# Mutating a nanobody against a GIY-YIG domain protein

The starting design is a nanobody set against a helix and a strand of a GIY-YIG domain-containing protein from Sediminibacterium sp. KACHI17.

Target: MAYYVYIIQSLSDNSFYKGFTESPLQRLAQHNNKESNFTSKKTPWKLVYVEELVSEKEALIREKNLKKAMVERIESLIMHPKNIINHFQ

Starting nanobody: QVKLQESGGGLVQPGGSLRLSCASSVPVSSLLAMGWYRQAPGKQRELVAGISRSGYKFYADSVKGRFTISRDDAKNTVFLQMNSLTTEDTAVYYCNARSIEGLILRGYWGQGTQVTVSS

Predicted structure:
Amino acid sequence: MAYYVYIIQSLSDNSFYKGFTESPLQRLAQHNNKESNFTSKKTPWKLVYVEELVSEKEALIREKNLKKAMVERIESLIMHPKNIINHFQ
Amino acid sequence: QVKLQESGGGLVQPGGSLRLSCASSVPVSSLLAMGWYRQAPGKQRELVAGISRSGYKFYADSVKGRFTISRDDAKNTVFLQMNSLTTEDTAVYYCNARSIEGLILRGYWGQGTQVTVSS
């Protein structure tokens, strides 16, 4: 079972949202269908980062760290080698 | 479709400089990020430098202070100014662009340009 942290960026105001999921594409669709209160007001969202973790515990730790990161670090992650977003077409 | 064309590679002596260019078939201002990766023989491709749409620039630790990335929106081109080159900078340098297709970020690669640092 694979666990992912992900980052989405709002097309309406360019803000970032960080989460974890077992299914990045399904989770993106849920955000864009307004199925989450926190993100429903800033749709549409685009998926910009996906990183695979070996366990749910590691994914939760990574998500917490990403939520504390400054925006410049988040922008640099778009091109980071750990970004496996190209695997999700 | 984003098509990327690199230029500016070549042979240079240690301590020398080169400027790489990457021309884009679409406005560079419309891309989420652009940057440069490099791959030496037998090594994994590594990020060298990038620039986000907001203009934030980021670099690998190994090149900080020696390389400068820049973007010229009028020319649809991203540049990498490489100074104080050493033999460890020898690699094929690839331009990469990150763009949205639908609602998912996609990456596009150029064909690469060889940089060789040798006396």
């Amino acid at each position: 079972m694979a666990y992912y942290v992900y980052i989405i960026q709002s097309l309406s105001d360019n803000s970032f949202y960080k989460g974890f999921t077992e299914s990045p594409l399904q989770r993106l669709a849920q955000h864009n269908n307004k199925e989450s209160n926190f993100t429903s007001k800033k749709t549409p969202w685009k998926l910009v980062y996906v990183e695979e973790l070996v366990s749910e515990k590691e994914a939760l730790i990574r998500e917490k760290n990403l939520k504390k990161a400054m925006v410049e670090r988040i922008e640099s992650l778009i091109m980071h080698p750990k970004n496996i977003i190209n695997h999700f077409q | 479709q984003v098509k990327l064309q690199e230029s500016g590679g070549g042979l240079v002596q240690p301590g020398g400089s080169l400027r790489l260019s990457c021309a884009s078939s679409v406005p560079v201002s419309s891309l989420l990020a652009m940057g440069w990766y490099r791959q030496a023989p037998g090594k994994q491709r590594e990020l060298v430098a990038g620039i986000s749409r907001s203009g934030y620039k980021f670099y690998a630790d190994s090149v900080k202070g020696r390389f400068t990335i820049s973007r010229d929106d009028a020319k649809n081109t991203v540049f990498l100014q490489m100074n104080s080159l050493t033999t460890e900078d020898t690699a094929v340098y690839y331009c990469n662009a990150r763009s949205i297709e639908g609602l998912i970020l996609r990456g596009y690669w150029g064909q690469g340009t060889q940089v060789t640092v040798s006396s």

Numbering is sequential along each chain, with no antibody scheme. All structures and outcomes here are computed predictions, with no binding measurements behind them.

On the target helix, Met79 is surrounded by the binder's Ala33 (CDR1), Tyr37 and Leu47 (framework), Phe58 (CDR2), and Asn96 and Arg98 (CDR3). Nearby, the binder's Ser52 and Ser54 hydrogen-bond to target Glu75. Along the strand, CDR3 residues Leu103 and Leu105 form backbone hydrogen bonds with the target's own Leu47.

Each trial mutates the binder and is compared with the working design, the best so far.

## Trial 1: L103Y

Q: Binder Leu103 pairs with target Leu47 through its backbone. What does tyrosine do here?

A: It scores about level with the working design and is not kept. Tyr103 retains the backbone bond and packs on target Leu11 and Pro44. There seems to be room for a ring, but little reward.

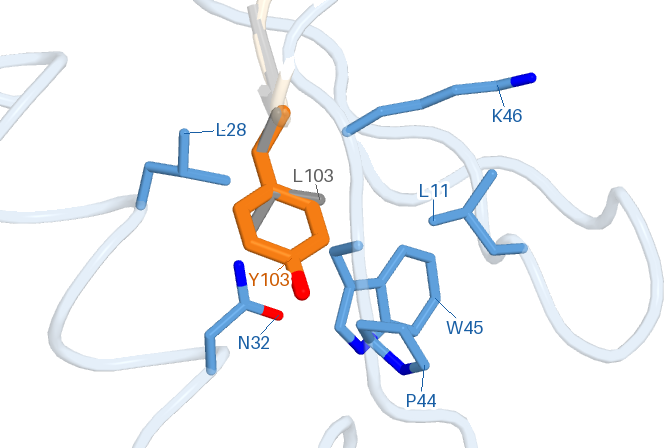
L103Y near target Leu11, Pro44 and Lys46, with the old side chain gray, the new one orange and target residues blue. These views use one predicted model apiece and draw its polar contacts as dashes; the text counts only contacts that most of the models share.

## Trial 2: G107S

Q: Gly107, in the binder's CDR3, grazes target Asn86. How does serine compare?

A: Serine scores below glycine. It finds no steady partner, while binder Leu103 loses its backbone bond and Ile104 leaves target Ile85. CDR3 may need glycine's flexibility to lie along the strand.

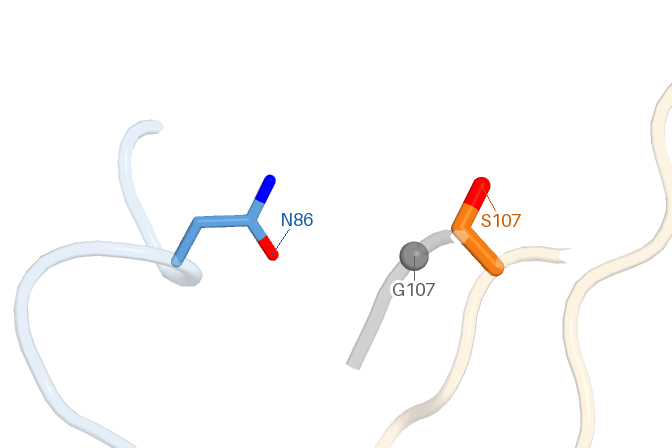
G107S beside target Asn86.

## Trial 3: G35R

Q: The binder's Gly35, in CDR1, lightly touches target Met79. What follows from arginine?

A: The variant scores far below the working design, and the model cannot place it confidently. A long, charged side chain probably crowds the space that receives Met79.

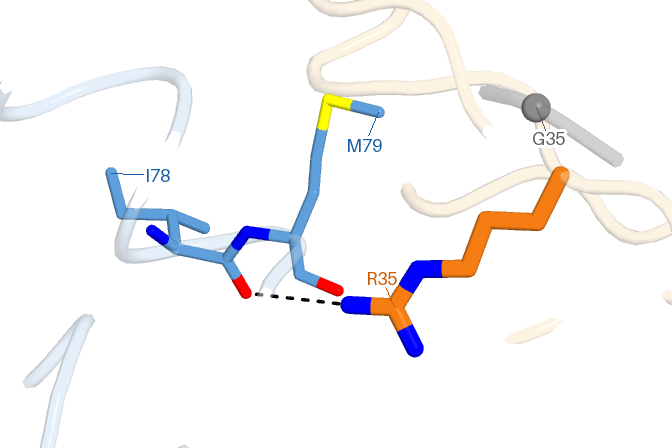
G35R with target Ile78 and Met79.

## Trial 4: F58L

Q: Binder Phe58 packs against target Ser76 and Met79. How does leucine fare?

A: It scores far below phenylalanine. The pose shifts, Leu58 lies on target His80, and the binder's Asn96 and Arg98 lose Met79. In this setting, the ring apparently helps hold the helix in position.

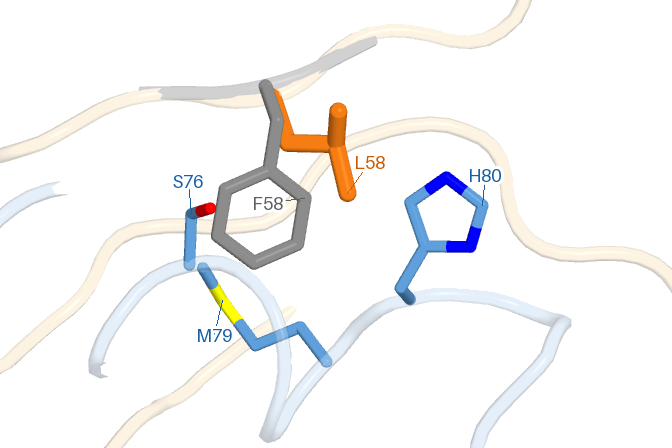
F58L near target Ser76, Met79 and His80, with the old binder laid onto the new pose.

## Trial 5: L103V

Q: What happens when binder Leu103, backbone-bonded to target Leu47, becomes valine?

A: The design scores below the leucine version. Val103 keeps its own bond and packs on target Lys46, but binder Leu105 loses its backbone bond and Ile104 loses target Ile85. Unlike leucine and tyrosine, valine branches right beside the backbone, which may disturb its neighbours.

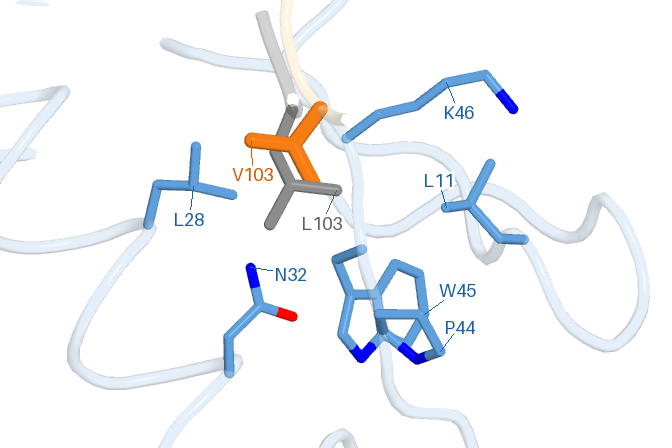
L103V near target Leu11, Trp45 and Lys46.

## Trial 6: R98K

Q: Binder Arg98 packs on target Ile78 and Met79 and hydrogen-bonds to the Ile78 backbone. What does lysine change?

A: Lysine scores above arginine, so R98K enters the working design. Lys98 packs on both residues without the hydrogen bond, and binder Asn96 eases off Met79. The contacts do not explain the gain, though a slimmer positive tip may fit more easily.

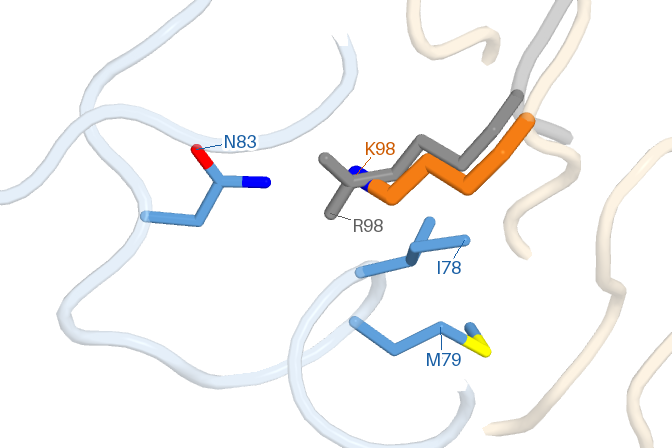
R98K with target Ile78, Met79 and Asn83.

## Trial 7: G50F

Q: Gly50, in the binder's CDR2, only brushes target Met79. What is the effect of phenylalanine?

A: The result scores far below the working design. Phe50 packs on target Glu75, Ser76 and Met79, but the binder's Ser52 and Ser54 lose their bonds to Glu75. Despite new contacts elsewhere, the ring probably wedges CDR2 out of its close fit.

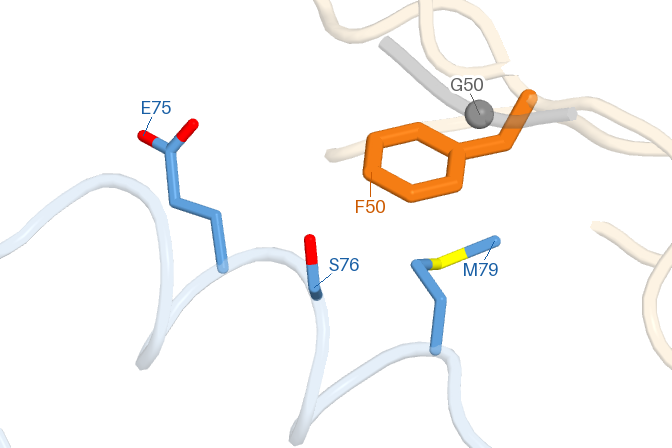
G50F against target Glu75, Ser76 and Met79.

## Trial 8: K98L

Q: Binder Lys98 rests on target Ile78 and Met79. How does leucine do there?

A: Leucine scores far below lysine, with no reliable pose. Although those neighbours are hydrophobic, the position may require the reach or charge that lysine and arginine share.

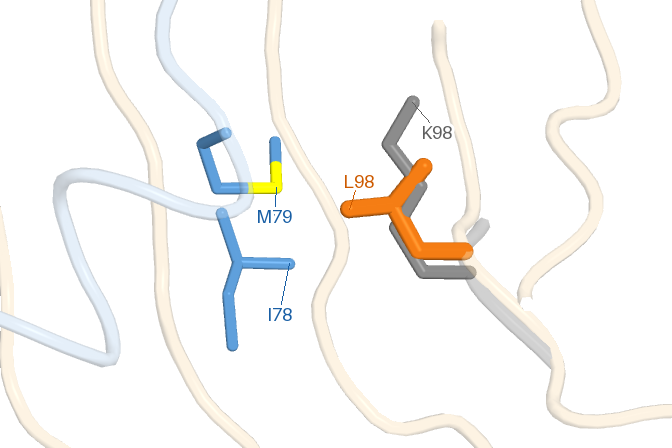
K98L with target Ile78 and Met79.

## Trial 9: L32R+A33S+R106K

Q: Binder Leu32 skims target Gln9 and Val48, Ala33 packs on Met79, and Arg106 grazes Gln89. What do these mutations do together?

A: The combination scores on a par with the working design, which stays. Arg32 hydrogen-bonds to target Gln9 and forms a salt bridge with Glu75, though it lies near the positive Lys46. Ser33 still packs on Met79, and Lys106 has no steady contact. The binder's Ser52 and Ser54 lose their Glu75 bonds, so gains and losses may cancel.

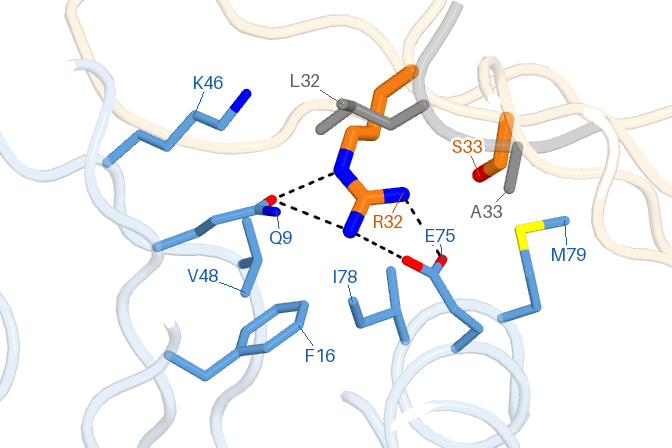
L32R+A33S with target Gln9, Lys46, Glu75 and Met79.

## Trial 10: K57T

Q: Lys57, in the binder's CDR2, has no lasting target contact. What comes of threonine?

A: Threonine scores below lysine. It makes no steady contact either, so the interface offers no explanation. An effect on loop shape or overall charge is possible.

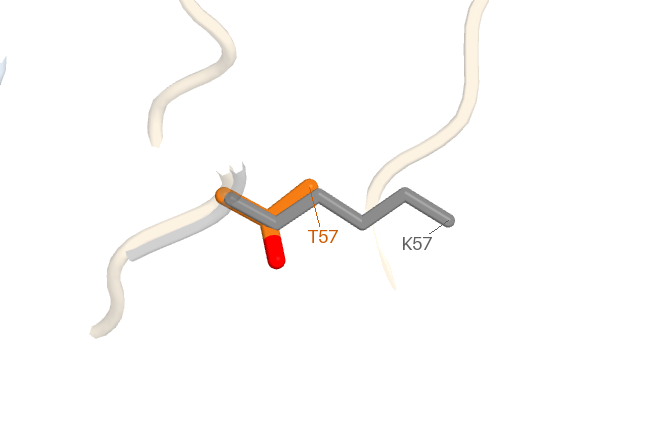
K57T, with no target residue close enough to draw.

## Trial 11: F58W

Q: Binder Phe58 covers target Ser76 and Met79. How does tryptophan compare?

A: The larger ring scores below the original. Trp58 keeps both contacts and adds target Glu75, while binder Arg53 hydrogen-bonds to target Asn14. These additions do not account for the decline; perhaps the bulk strains the fit.

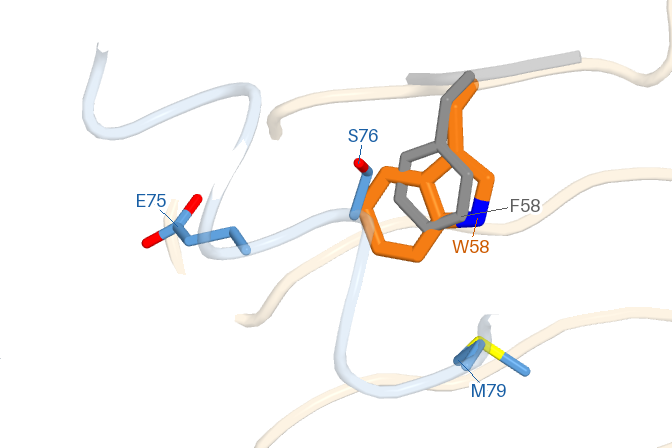
F58W against target Glu75, Ser76 and Met79.

## Trial 12: G35W

Q: What happens if binder Gly35, just touching target Met79, becomes tryptophan?

A: This scores far below the working design and yields no dependable pose. Since an aromatic ring fares as poorly as charged arginine, size is the likely obstacle.

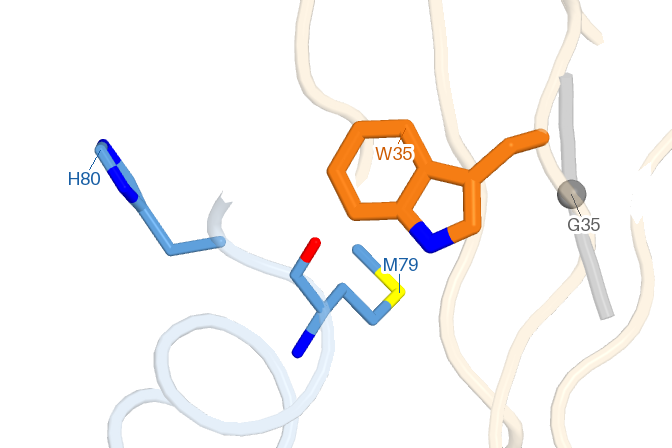
G35W with target Met79 and His80.

## Trial 13: A33T+N96D+R106Y

Q: Binder Ala33 packs on target Met79, Asn96 now only brushes it, and Arg106 grazes Gln89. How does this set fare?

A: Together they score far below the working design, and the docking becomes uncertain. Extra bulk at 33 or a negative charge at 96 could disturb the Met79 pocket, but no mutation can be singled out.

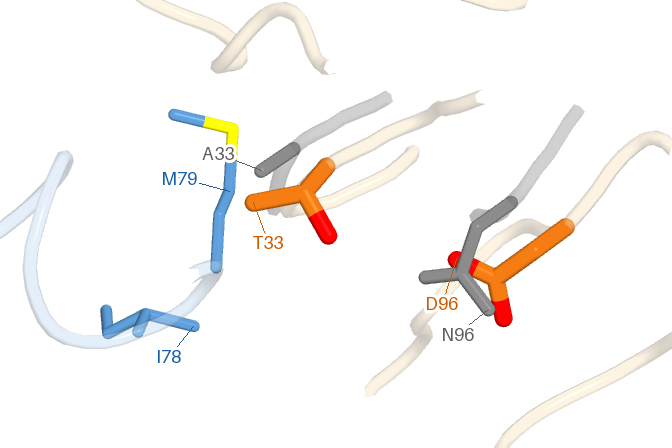
A33T+N96D near target Ile78 and Met79.

## Trial 14: L32Q+S54R+F58L

Q: Binder Leu32 skims target Gln9 and Val48, Ser54 hydrogen-bonds to Glu75, and Phe58 packs on Ser76 and Met79. What is the joint effect?

A: The variant scores about even with the working design and is set aside. Gln32 hydrogen-bonds to target Gln9 and Lys46, Arg54 lightly touches Asn14 and Glu75, and the binder's Tyr37 and Leu47 lose Met79. This time Leu58 stays on Ser76 and Met79, so the cost of F58L appears to depend on the surrounding sequence.

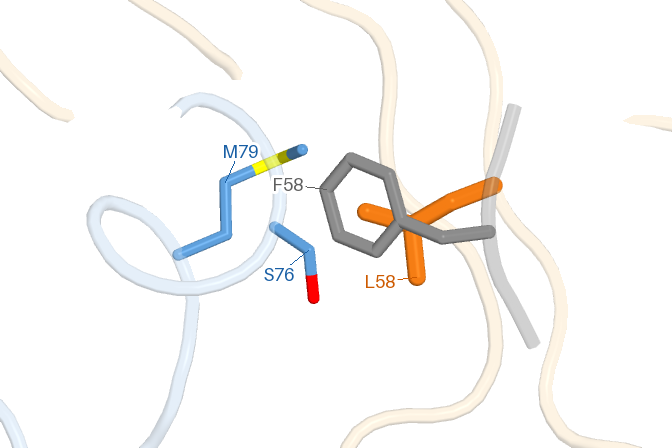
F58L against target Ser76 and Met79.

## Trial 15: A33G

Q: Binder Ala33 sits against target Met79. What does removing its methyl group do?

A: Glycine scores far below alanine. It hardly reaches Met79, and the binder's Lys98, Leu103 and Ile104 lose their respective contacts with target Ile78, Leu47 and Ile85. The methyl probably fills a gap or steadies the backbone, supporting CDR3 as well.

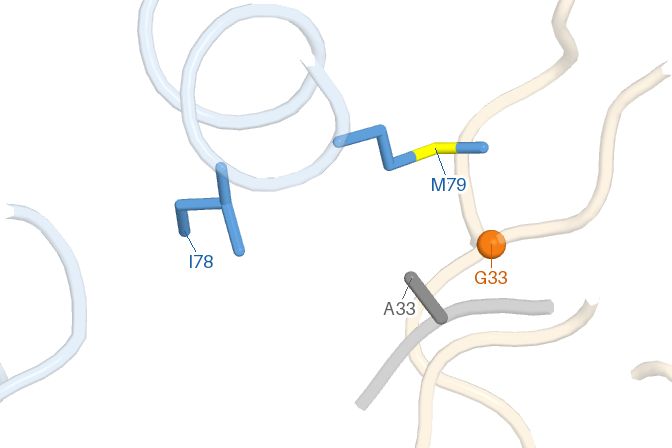
A33G beside target Ile78 and Met79.

## Trial 16: L32I+R53K+S54T

Q: Binder Leu32 skims target Gln9 and Val48, Arg53 currently has no steady partner, and Ser54 hydrogen-bonds to Glu75. Where do these mutations leave the design?

A: It scores above the working design, and all three carry forward. Ile32 packs on target Ile78, Lys53 has no steady contact, and Thr54 merely brushes Glu75. The new hydrophobic packing may outweigh the lost hydrogen bond, but the credit cannot be divided.

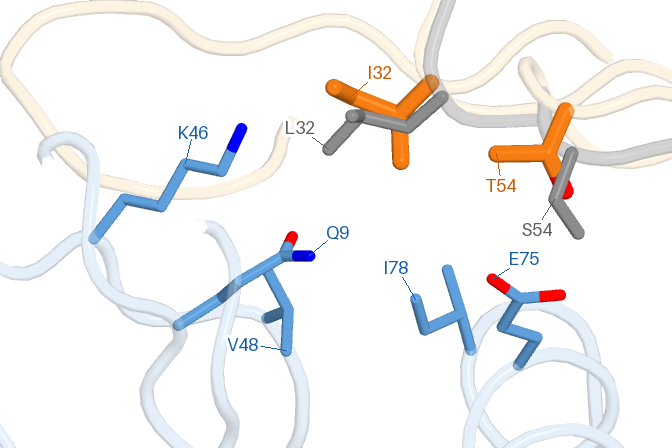
L32I+S54T with target Gln9, Val48, Glu75 and Ile78.

## Trial 17: I32R

Q: Binder Ile32 packs on target Ile78. What does arginine do in its place?

A: Arginine scores above isoleucine and joins the working design. It again hydrogen-bonds to target Gln9 and forms a salt bridge with Glu75, despite nearby Lys46. The binder's Tyr56 and Phe58 also pack on Glu75, while Ser52 loses its bond there. The new polar links probably outweigh the repulsion. In trial 9, different accompanying residues may have masked that benefit.

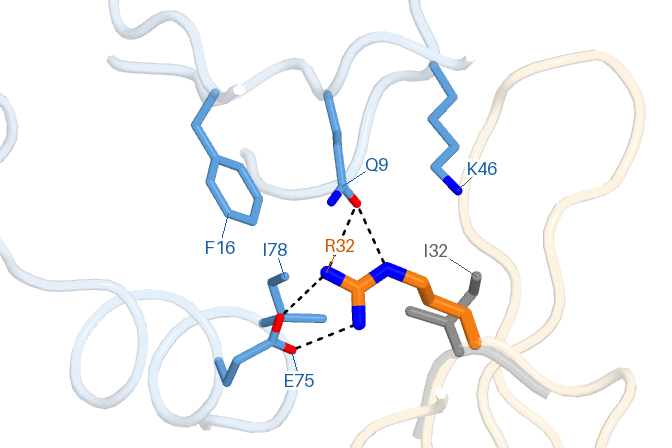
I32R with target Gln9, Lys46, Glu75 and Ile78.

## Trial 18: G107Y

Q: Binder Gly107 lightly touches target Asn86. What follows from tyrosine?

A: Tyrosine scores far below glycine and is dropped. It hydrogen-bonds to target Asn83 and packs on Ile85 and Asn86, but binder Tyr37 loses its packing on Met79, Phe58 on Glu75, and Leu103 on Leu11. As with serine, replacing glycine seems to unsettle the wider interface.

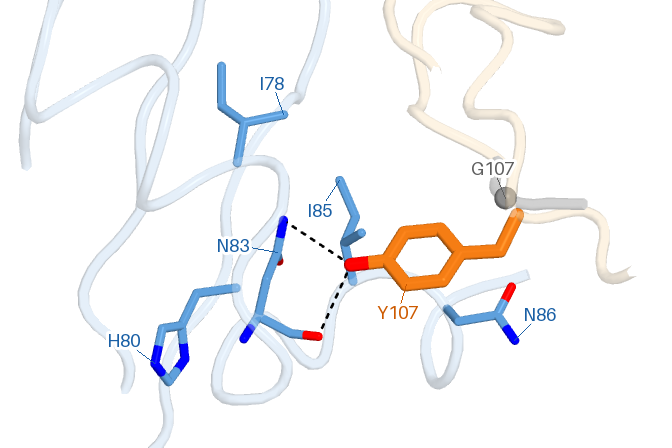
G107Y near target Asn83, Ile85 and Asn86.

## What the target wants

The best design carries L32R+R53K+S54T+R98K. It scores far above the start, with a confidently predicted interface.

Final nanobody: QVKLQESGGGLVQPGGSLRLSCASSVPVSSLRAMGWYRQAPGKQRELVAGISKTGYKFYADSVKGRFTISRDDAKNTVFLQMNSLTTEDTAVYYCNAKSIEGLILRGYWGQGTQVTVSS

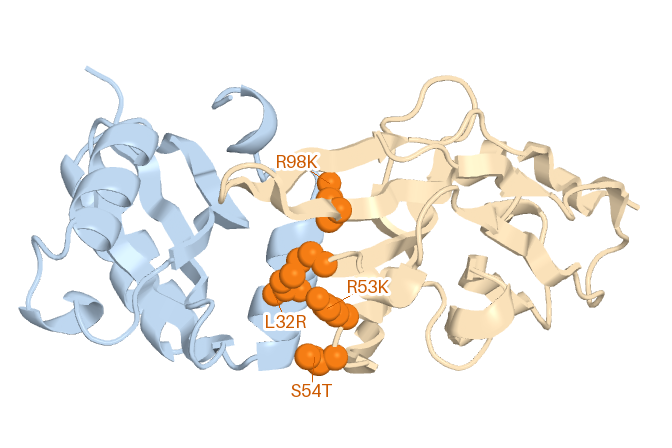
The final complex, with the target pale blue, the binder pale orange and side chains that differ from the start as orange spheres.

The predictions favor a snug pocket for target Met79, lined by the binder's Ala33, Tyr37, Leu47, Phe58 and Lys98. Position 33 suits a small side chain, 58 suits phenylalanine, and 98 suits a long positive residue, lysine over arginine. At binder position 32, they favor arginine reaching target Glu75 and Gln9, while the serine hydrogen bonds to Glu75 appear dispensable.

They also favor CDR3 backbone pairing with target Leu47, with leucine or tyrosine at binder position 103. The binder's Ile104 and Leu105, never varied, cover the hydrophobic patch of target Leu25, Val48, Ile78 and Ile85.

The predictions argue against bulk at binder Gly35 and Gly50, replacing Gly107, and the single mutations A33G, K57T, K98L and L103V. Extra contacts from a larger side chain are no guarantee of stronger predicted binding, especially when they displace existing ones.